Editing a minibinder against a Mesorhizobium acyl carrier protein

A methionine projects from a helix of the target, an acyl carrier protein from an unclassified Mesorhizobium, and aromatic side chains of the starting 86-residue minibinder gather around it. Nothing here comes from a binding measurement; every structure and outcome is computed.

Target sequence: MSSIERPVSPSGDVDAGRAGPKPAEIKDWITSYIARLLDLKPSTIGRTQTFDEIGLDSMMTIVMTEELGLWLGREIDPTSAYDHPTIERFSTHISTVQSC

Starting binder sequence: SEEERKRRFKEIYAEALFKFILKLAKENGIEVDEKEVRRLIEEAAENPENFDDLYEFIKNKGLSEESQKILKRHLNIFKRIFKRLN

Predicted structure:
Amino acid sequence: MSSIERPVSPSGDVDAGRAGPKPAEIKDWITSYIARLLDLKPSTIGRTQTFDEIGLDSMMTIVMTEELGLWLGREIDPTSAYDHPTIERFSTHISTVQSC
Amino acid sequence: SEEERKRRFKEIYAEALFKFILKLAKENGIEVDEKEVRRLIEEAAENPENFDDLYEFIKNKGLSEESQKILKRHLNIFKRIFKRLN
């Protein structure tokens, strides 16, 4: 069994520079999603406000998490938004799980 | 346990969907039988192809065009979720 080439490549399925979205892209995606959902200007959405303070209920949070997972290509536990209840904390958490 | 965790999530998702449908119905001024809605959700959760029947049941009560789009989007999302949990 020869040595396996895994050192620097981001990985497996997306070698040719098809790496997943960067942390800032995740924050921007979530901000844009909420802005569309609640008909708000993105600039009015505080990234340190809780999702509840912004106006999301449980359904909206579940749906947002599922849509983010589809965009990222992986399953996200819907309860993680309760543990990380702001755009900043949630996006940081999601980036940490995904990153290398 | 992982099976218990999946069951808990199924319950959370089903309840969120139930509340969403009741809210949507109220906003559209339509009356729905809560027991029938819960039954249809349970059937769809076990057999995700039944989400089409749930959609038609609610739509046929008289949803606005905008509410039809919102409902369809949400039910497609839940169809994917329950396929993963089954």

That methionine is the target's M59, met by the binder's F20, H74 and F78. The binder approaches with helices 1 and 4. On helix 1, F9 rests against target D77 and T79, and Y13 against target I62. On helix 4, I77 lies over target V63 and E66, I81 also meets E66, and R73, R80 and R84 form salt bridges with target glutamates. Each trial edits the current lead, the best design so far, beginning with this one.

Trial 1 makes F20K on helix 1, replacing a ring that lies against target M59. One would expect this variant to bind more weakly than the current lead, and the edit is dropped. The variant cannot be placed reliably on the target, so the lysine's contacts are unknown. In this sequence, it may fail to make up for the nonpolar cover the ring gives M59.

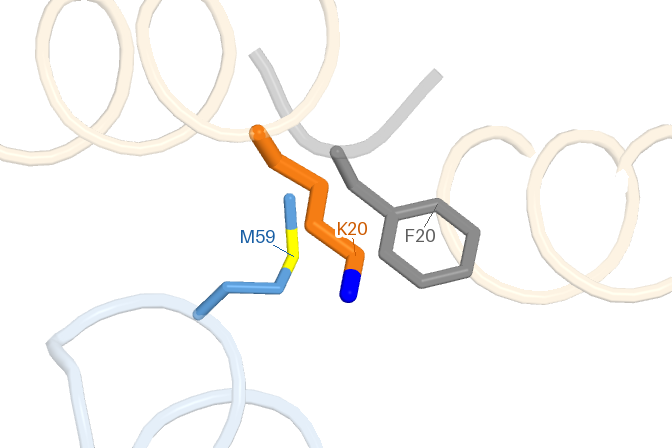
F20K beside target M59, with the old side chain in gray, the new one in orange and the target's residues in blue. Each close-up shows one of several predicted models, with close polar atoms joined by dashes; the discussion ignores those that don't recur across predictions.

Trial 2 makes R80K on helix 4, where the arginine forms a salt bridge with target E67. It would seem that the edit lowers predicted affinity, so R80 stays. No dependable bound arrangement emerges. Lysine keeps the positive charge, which suggests that arginine's longer reach or its broad, hydrogen-bonding guanidinium group matters too.

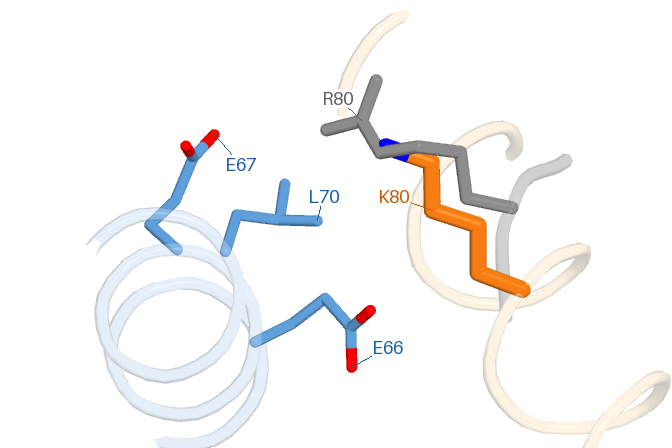
R80K with target E66, E67 and L70.

Trial 3 makes F78L on helix 4, changing another ring that touches target M59. The variant is predicted to bind more strongly than the current lead, and takes its place. L78 still contacts M59, so no new partner explains the gain. A smaller, branched side chain may simply fit around the methionine more comfortably than a rigid ring.

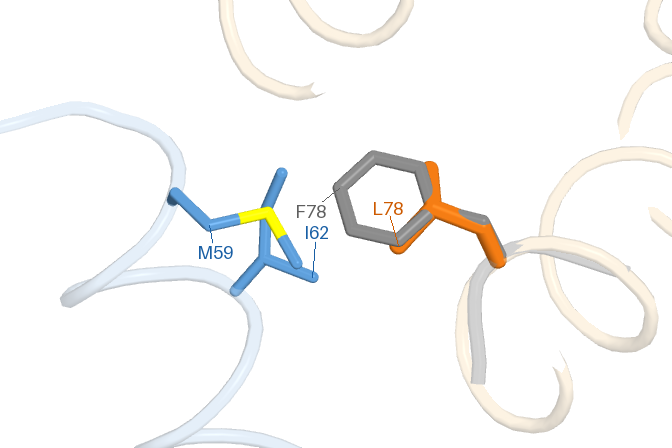
F78L with target M59 and I62, the old binder overlaid on the new pose.

Trial 4 makes F9K on helix 1, where the phenylalanine now leans on target T79 and Y82. One would expect weaker binding from this variant, and it is set aside. Its position on the target is uncertain. A plausible reading is that this part of the target prefers a nonpolar neighbor, since partly burying a lysine strips water from its charge.

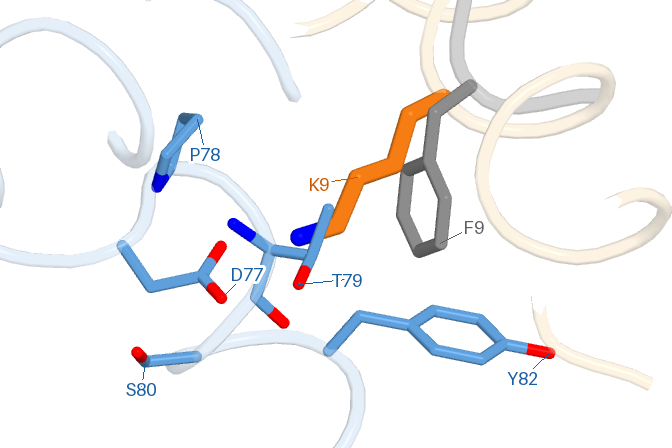
F9K with target D77, P78, T79, S80 and Y82, the variant overlaid on the earlier design's pose.

Trial 5 makes L85A near the end of helix 4, trimming a leucine with no lasting hold on the target. Predicted affinity appears to fall, so the leucine stays. The variant has no trustworthy placement, and contacts do not explain the loss. L85 might support the binder's own fold.

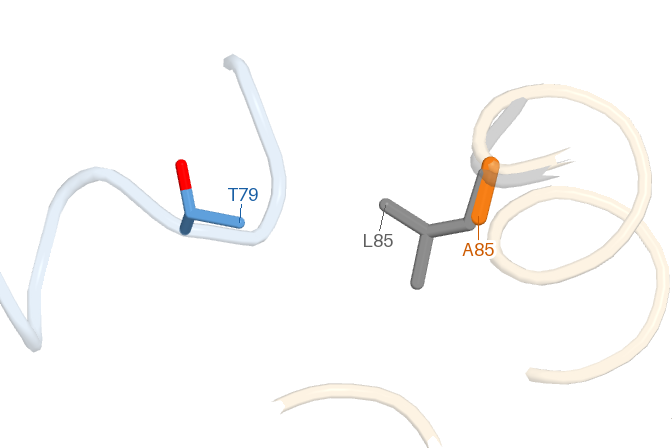
L85A with target T79, the variant overlaid on the earlier design's pose.

Trial 6 makes F9M+Y13I on helix 1. F9 touches target T79 and Y82, while Y13 touches target I62 and hydrogen-bonds to the backbone of target P78. Computed binding is far stronger, and this variant becomes the current lead.

M9 lies against target D77 and T79, and I13 against target I62, P78 and T79. Elsewhere, binder L17 reaches target M59 and binder I77 reaches target E67, while binder R84 loses its salt bridge to target E75. Replacing bulky rings with slimmer nonpolar side chains may let the helices settle more snugly, outweighing the lost polar interactions. The edits arrive together, so neither can be credited alone.

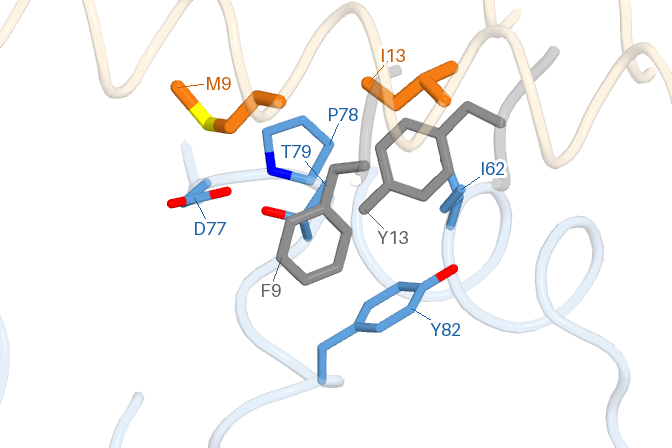
F9M+Y13I with target I62, D77, P78, T79 and Y82.

Trial 7 makes A16Y+L85Y. A16, on helix 1, sits against target S58, whereas L85, on helix 4, has no consistent target partner. One would expect this variant to bind far more weakly, and neither edit is kept. No reliable complex is predicted. Tyrosine may be too large for the space alanine occupies, but the edit at binder position 85 could also be responsible.

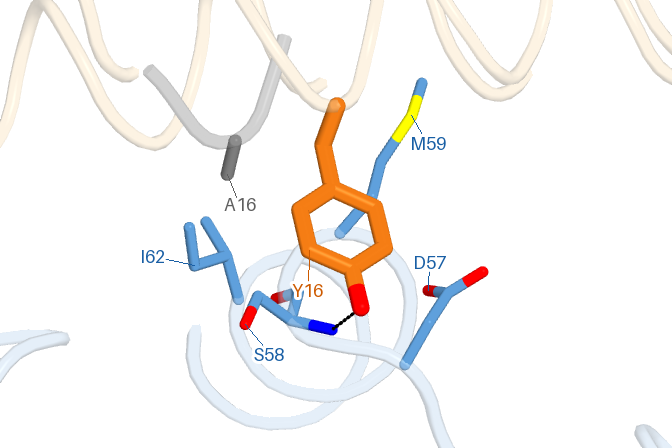
A16Y with target D57, S58, M59 and I62.

Trial 8 makes I81L on helix 4, where the isoleucine contacts target E66 and P78. It would seem that predicted affinity stays about where it was, and the current lead keeps I81. Leucine touches the same partners. Binder R84 regains its bridge to target E75, while binder I13 loses touch with target T79. The position probably needs nonpolar bulk more than a particular branching pattern.

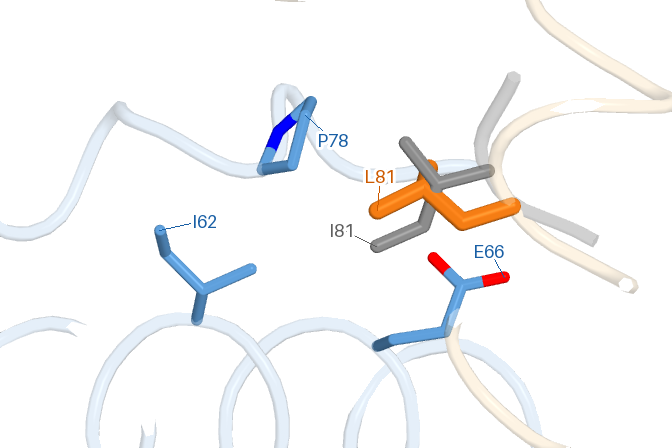
I81L with target I62, E66 and P78.

Trial 9 makes A16G, removing the helix 1 methyl group that meets target S58. Modelled binding is far weaker than for the current lead, so alanine stays. Glycine only grazes target M59, and the binder shifts. Its M9 and I12 pick up target I62, but M9 and I13 leave target T79, and I12 leaves target Y82. Binder R73 also ends up near the like-charged target R36. Alanine probably serves as a small spacer that also steadies the helix, something the more flexible glycine does poorly.

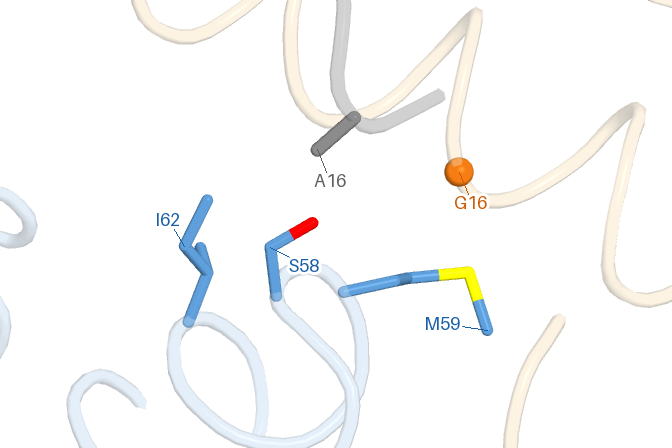
A16G with target S58, M59 and I62.

Trial 10 makes F20K on helix 1, where the ring still rests on target M59. One would expect this variant to bind more tightly than the current lead, and the edit is carried forward. K20 keeps the M59 contact and adds a salt bridge with target D57. Lysine suits such a boundary, offering a hydrocarbon stem to the methionine and a charged tip to the aspartate.

The same edit lowers predicted affinity in trial 1. The difference is the presence of F78L and F9M+Y13I, which may seat the binder so that the lysine can use D57. An edit's value can depend on the sequence around it.

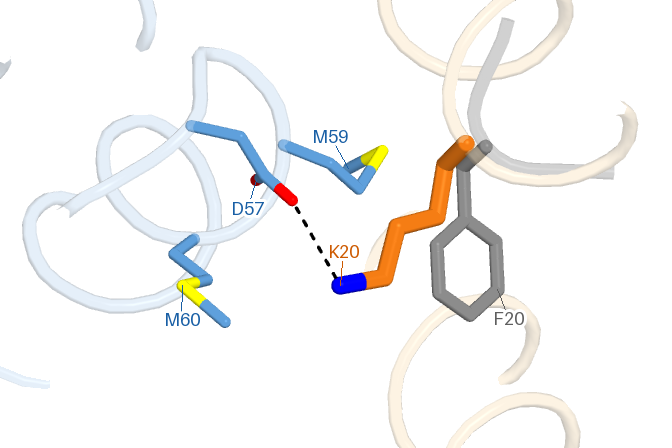
F20K with target D57, M59 and M60.

Trial 11 makes R73F on helix 4, replacing an arginine paired with target E67. The edit appears to leave predicted affinity lower, and it is dropped. F73 touches target V63 instead, and binder A16 loses a contact with target M59. The new nonpolar contact seemingly cannot repay the loss of the salt bridge.

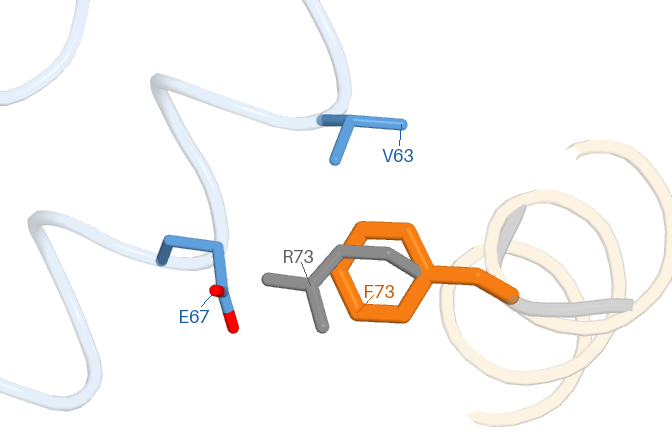
R73F with target V63 and E67.

Trial 12 makes H74I on helix 4, where histidine lies against target M59 and V63. The variant is computed to bind more strongly, and becomes the current lead. I74 keeps those partners and adds target M60. Binder K20 now also nestles against target D57 and M60, while binder M9 leaves target D77. Isoleucine likely matches this greasy patch better than a polar imidazole ring does.

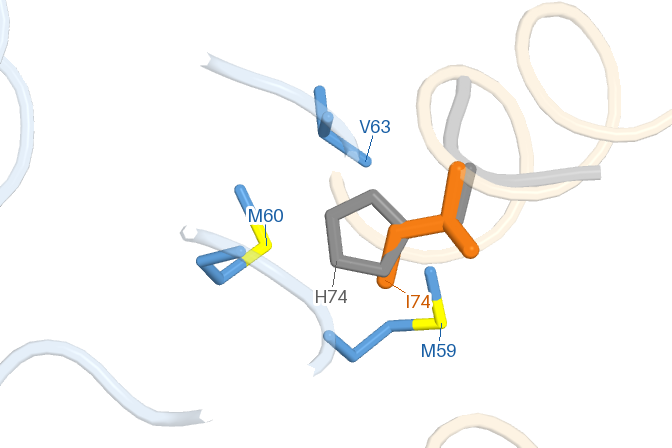
H74I with target M59, M60 and V63.

Trial 13 makes I77A on helix 4, shortening a side chain that spans target V63, E66 and E67. One would expect the variant to bind about as tightly as the current lead, which keeps I77. Alanine still reaches V63 and E66. Binder A16 loses target S58, and binder R73 loses a hydrogen bond to target Y33. The useful packing at position 77 may lie close to the backbone, where even a methyl group can supply it.

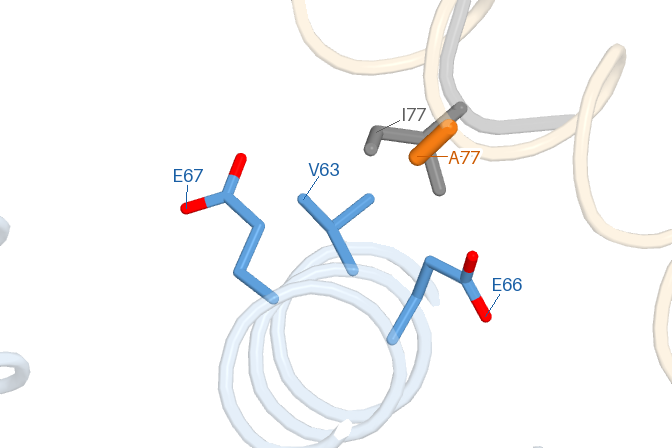
I77A with target V63, E66 and E67.

Trial 14 makes R84A on helix 4. In the current lead, this arginine forms salt bridges with target E66 and E75 and lies along E75. It would seem that predicted affinity drops sharply, so R84 stays. Alanine makes no persistent contact with the target. The likely cost is leaving these acidic side chains without the long, positive partner that spans them.

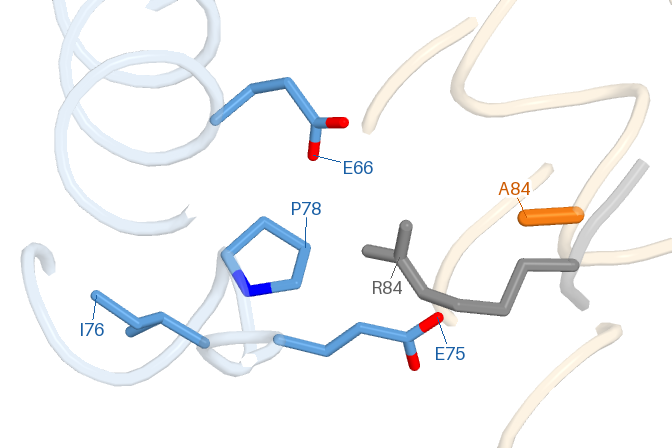
R84A with target E66, E75, I76 and P78.

Trial 15 makes I12Y on helix 1, where isoleucine touches target T79. Predicted binding is about as strong as for the current lead, and the edit is not adopted. Tyrosine keeps T79 and extends to target I62 and Y82. The wider contact brings no clear benefit, perhaps because accommodating a large, partly polar ring costs about as much as it returns.

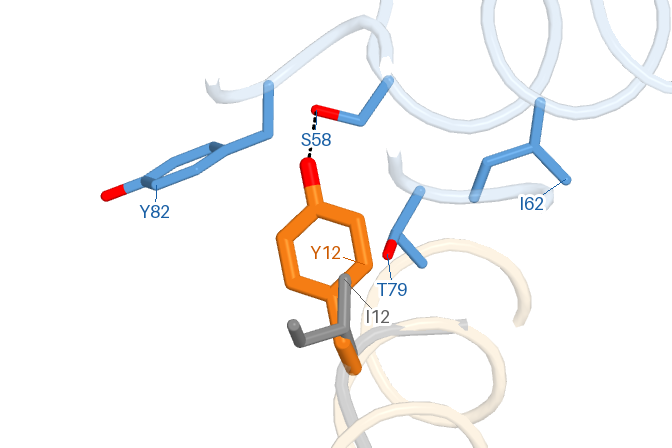
I12Y with target S58, I62, T79 and Y82.

Trial 16 makes I74N+I77V on helix 4. I74 contacts target M59, M60 and V63, and I77 contacts target V63, E66 and E67. One would expect about equally tight binding, and the current lead keeps both isoleucines.

N74 touches only M59, while V77 retains V63 and E66. Binder M9 regains target D77, but binder A16, K20 and R80 lose target M59, M60 and L70, respectively. These thinner contacts do not explain the level outcome. Valine fits the tolerance already seen at position 77, though the paired edits leave the effect of asparagine alone unknown.

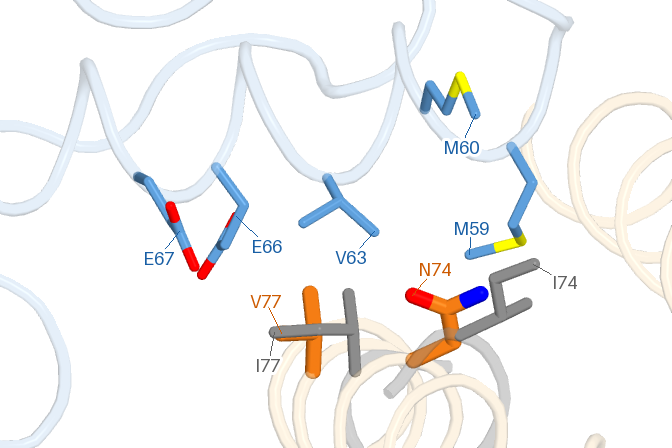
I74N+I77V with target M59, M60, V63, E66 and E67.

Trial 17 makes R80M on helix 4, where the arginine now bridges to target E66 and rests on target L70. The edit seems to leave predicted affinity far lower, and it is discarded. The variant finds no convincing position on the target. Methionine is long but cannot form a salt bridge. Together with the earlier lysine result, this suggests that the position needs both arginine's charge and its shape.

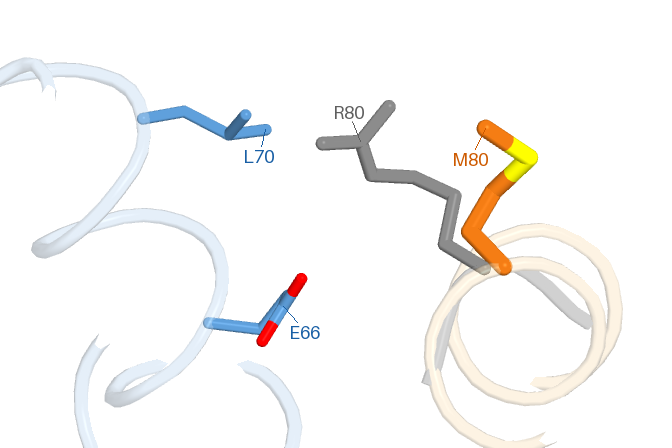
R80M with target E66 and L70, the variant overlaid on the earlier design's pose.

Trial 18 makes K19E on helix 1, reversing the charge of a residue with no regular target contact. The variant is modelled to bind about as strongly as the current lead, which keeps K19. Glutamate likewise finds no stable partner on the target, so the position probably faces solvent.

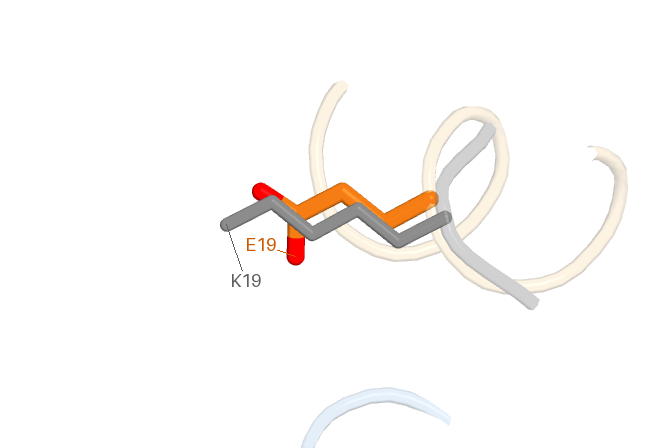
K19E, with no target residue near enough to be drawn.

The best design overall is the lead from trial 12, carrying F9M+Y13I+F20K+H74I+F78L. It is predicted to bind far more strongly than the starting design, and its interface is modelled with confidence.

Final binder sequence: SEEERKRRMKEIIAEALFKKILKLAKENGIEVDEKEVRRLIEEAAENPENFDDLYEFIKNKGLSEESQKILKRILNILKRIFKRLN

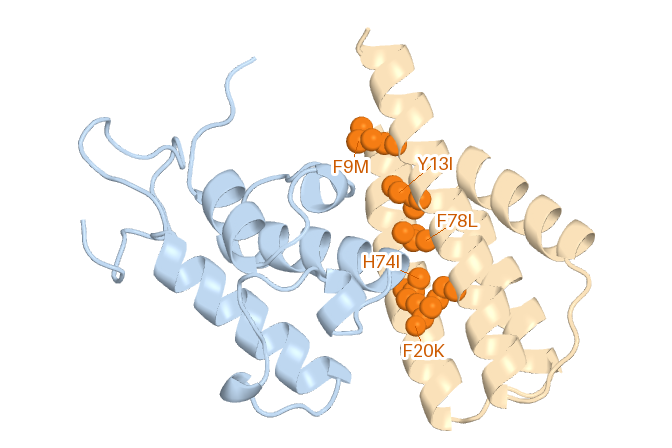
The whole final complex, with the target in pale blue, the binder in pale orange and side chains that differ from the start as orange spheres.

The predictions favor a binder that covers the target's nonpolar center with moderately sized, nonaromatic side chains. Binder L17, I74 and L78 surround target M59, with I74 extending to target M60 and V63. Binder M9, I12, I13 and I81 together cover target I62 and the loop at P78 and T79. Binder position 16 favors alanine against target S58 and M59; glycine is best avoided there, and a large ring is suspect.

Around that center, the predictions favor positive charges facing the target's acids. Binder R80 and R84 appear especially important, both pairing with target E66 and R84 also with target E75. Binder R73 pairs with target E67, and binder K20 and K23 with target D57, though K20 is favored only after the neighboring packing has changed. Binder positions 12, 19, 77 and 81 tolerate the substitutions tried, as does asparagine at 74 alongside valine at 77. The predictions disfavor replacing the interface arginines, putting lysine at binder position 9, or trimming binder L85 to alanine, even though that leucine has no lasting contact with the target.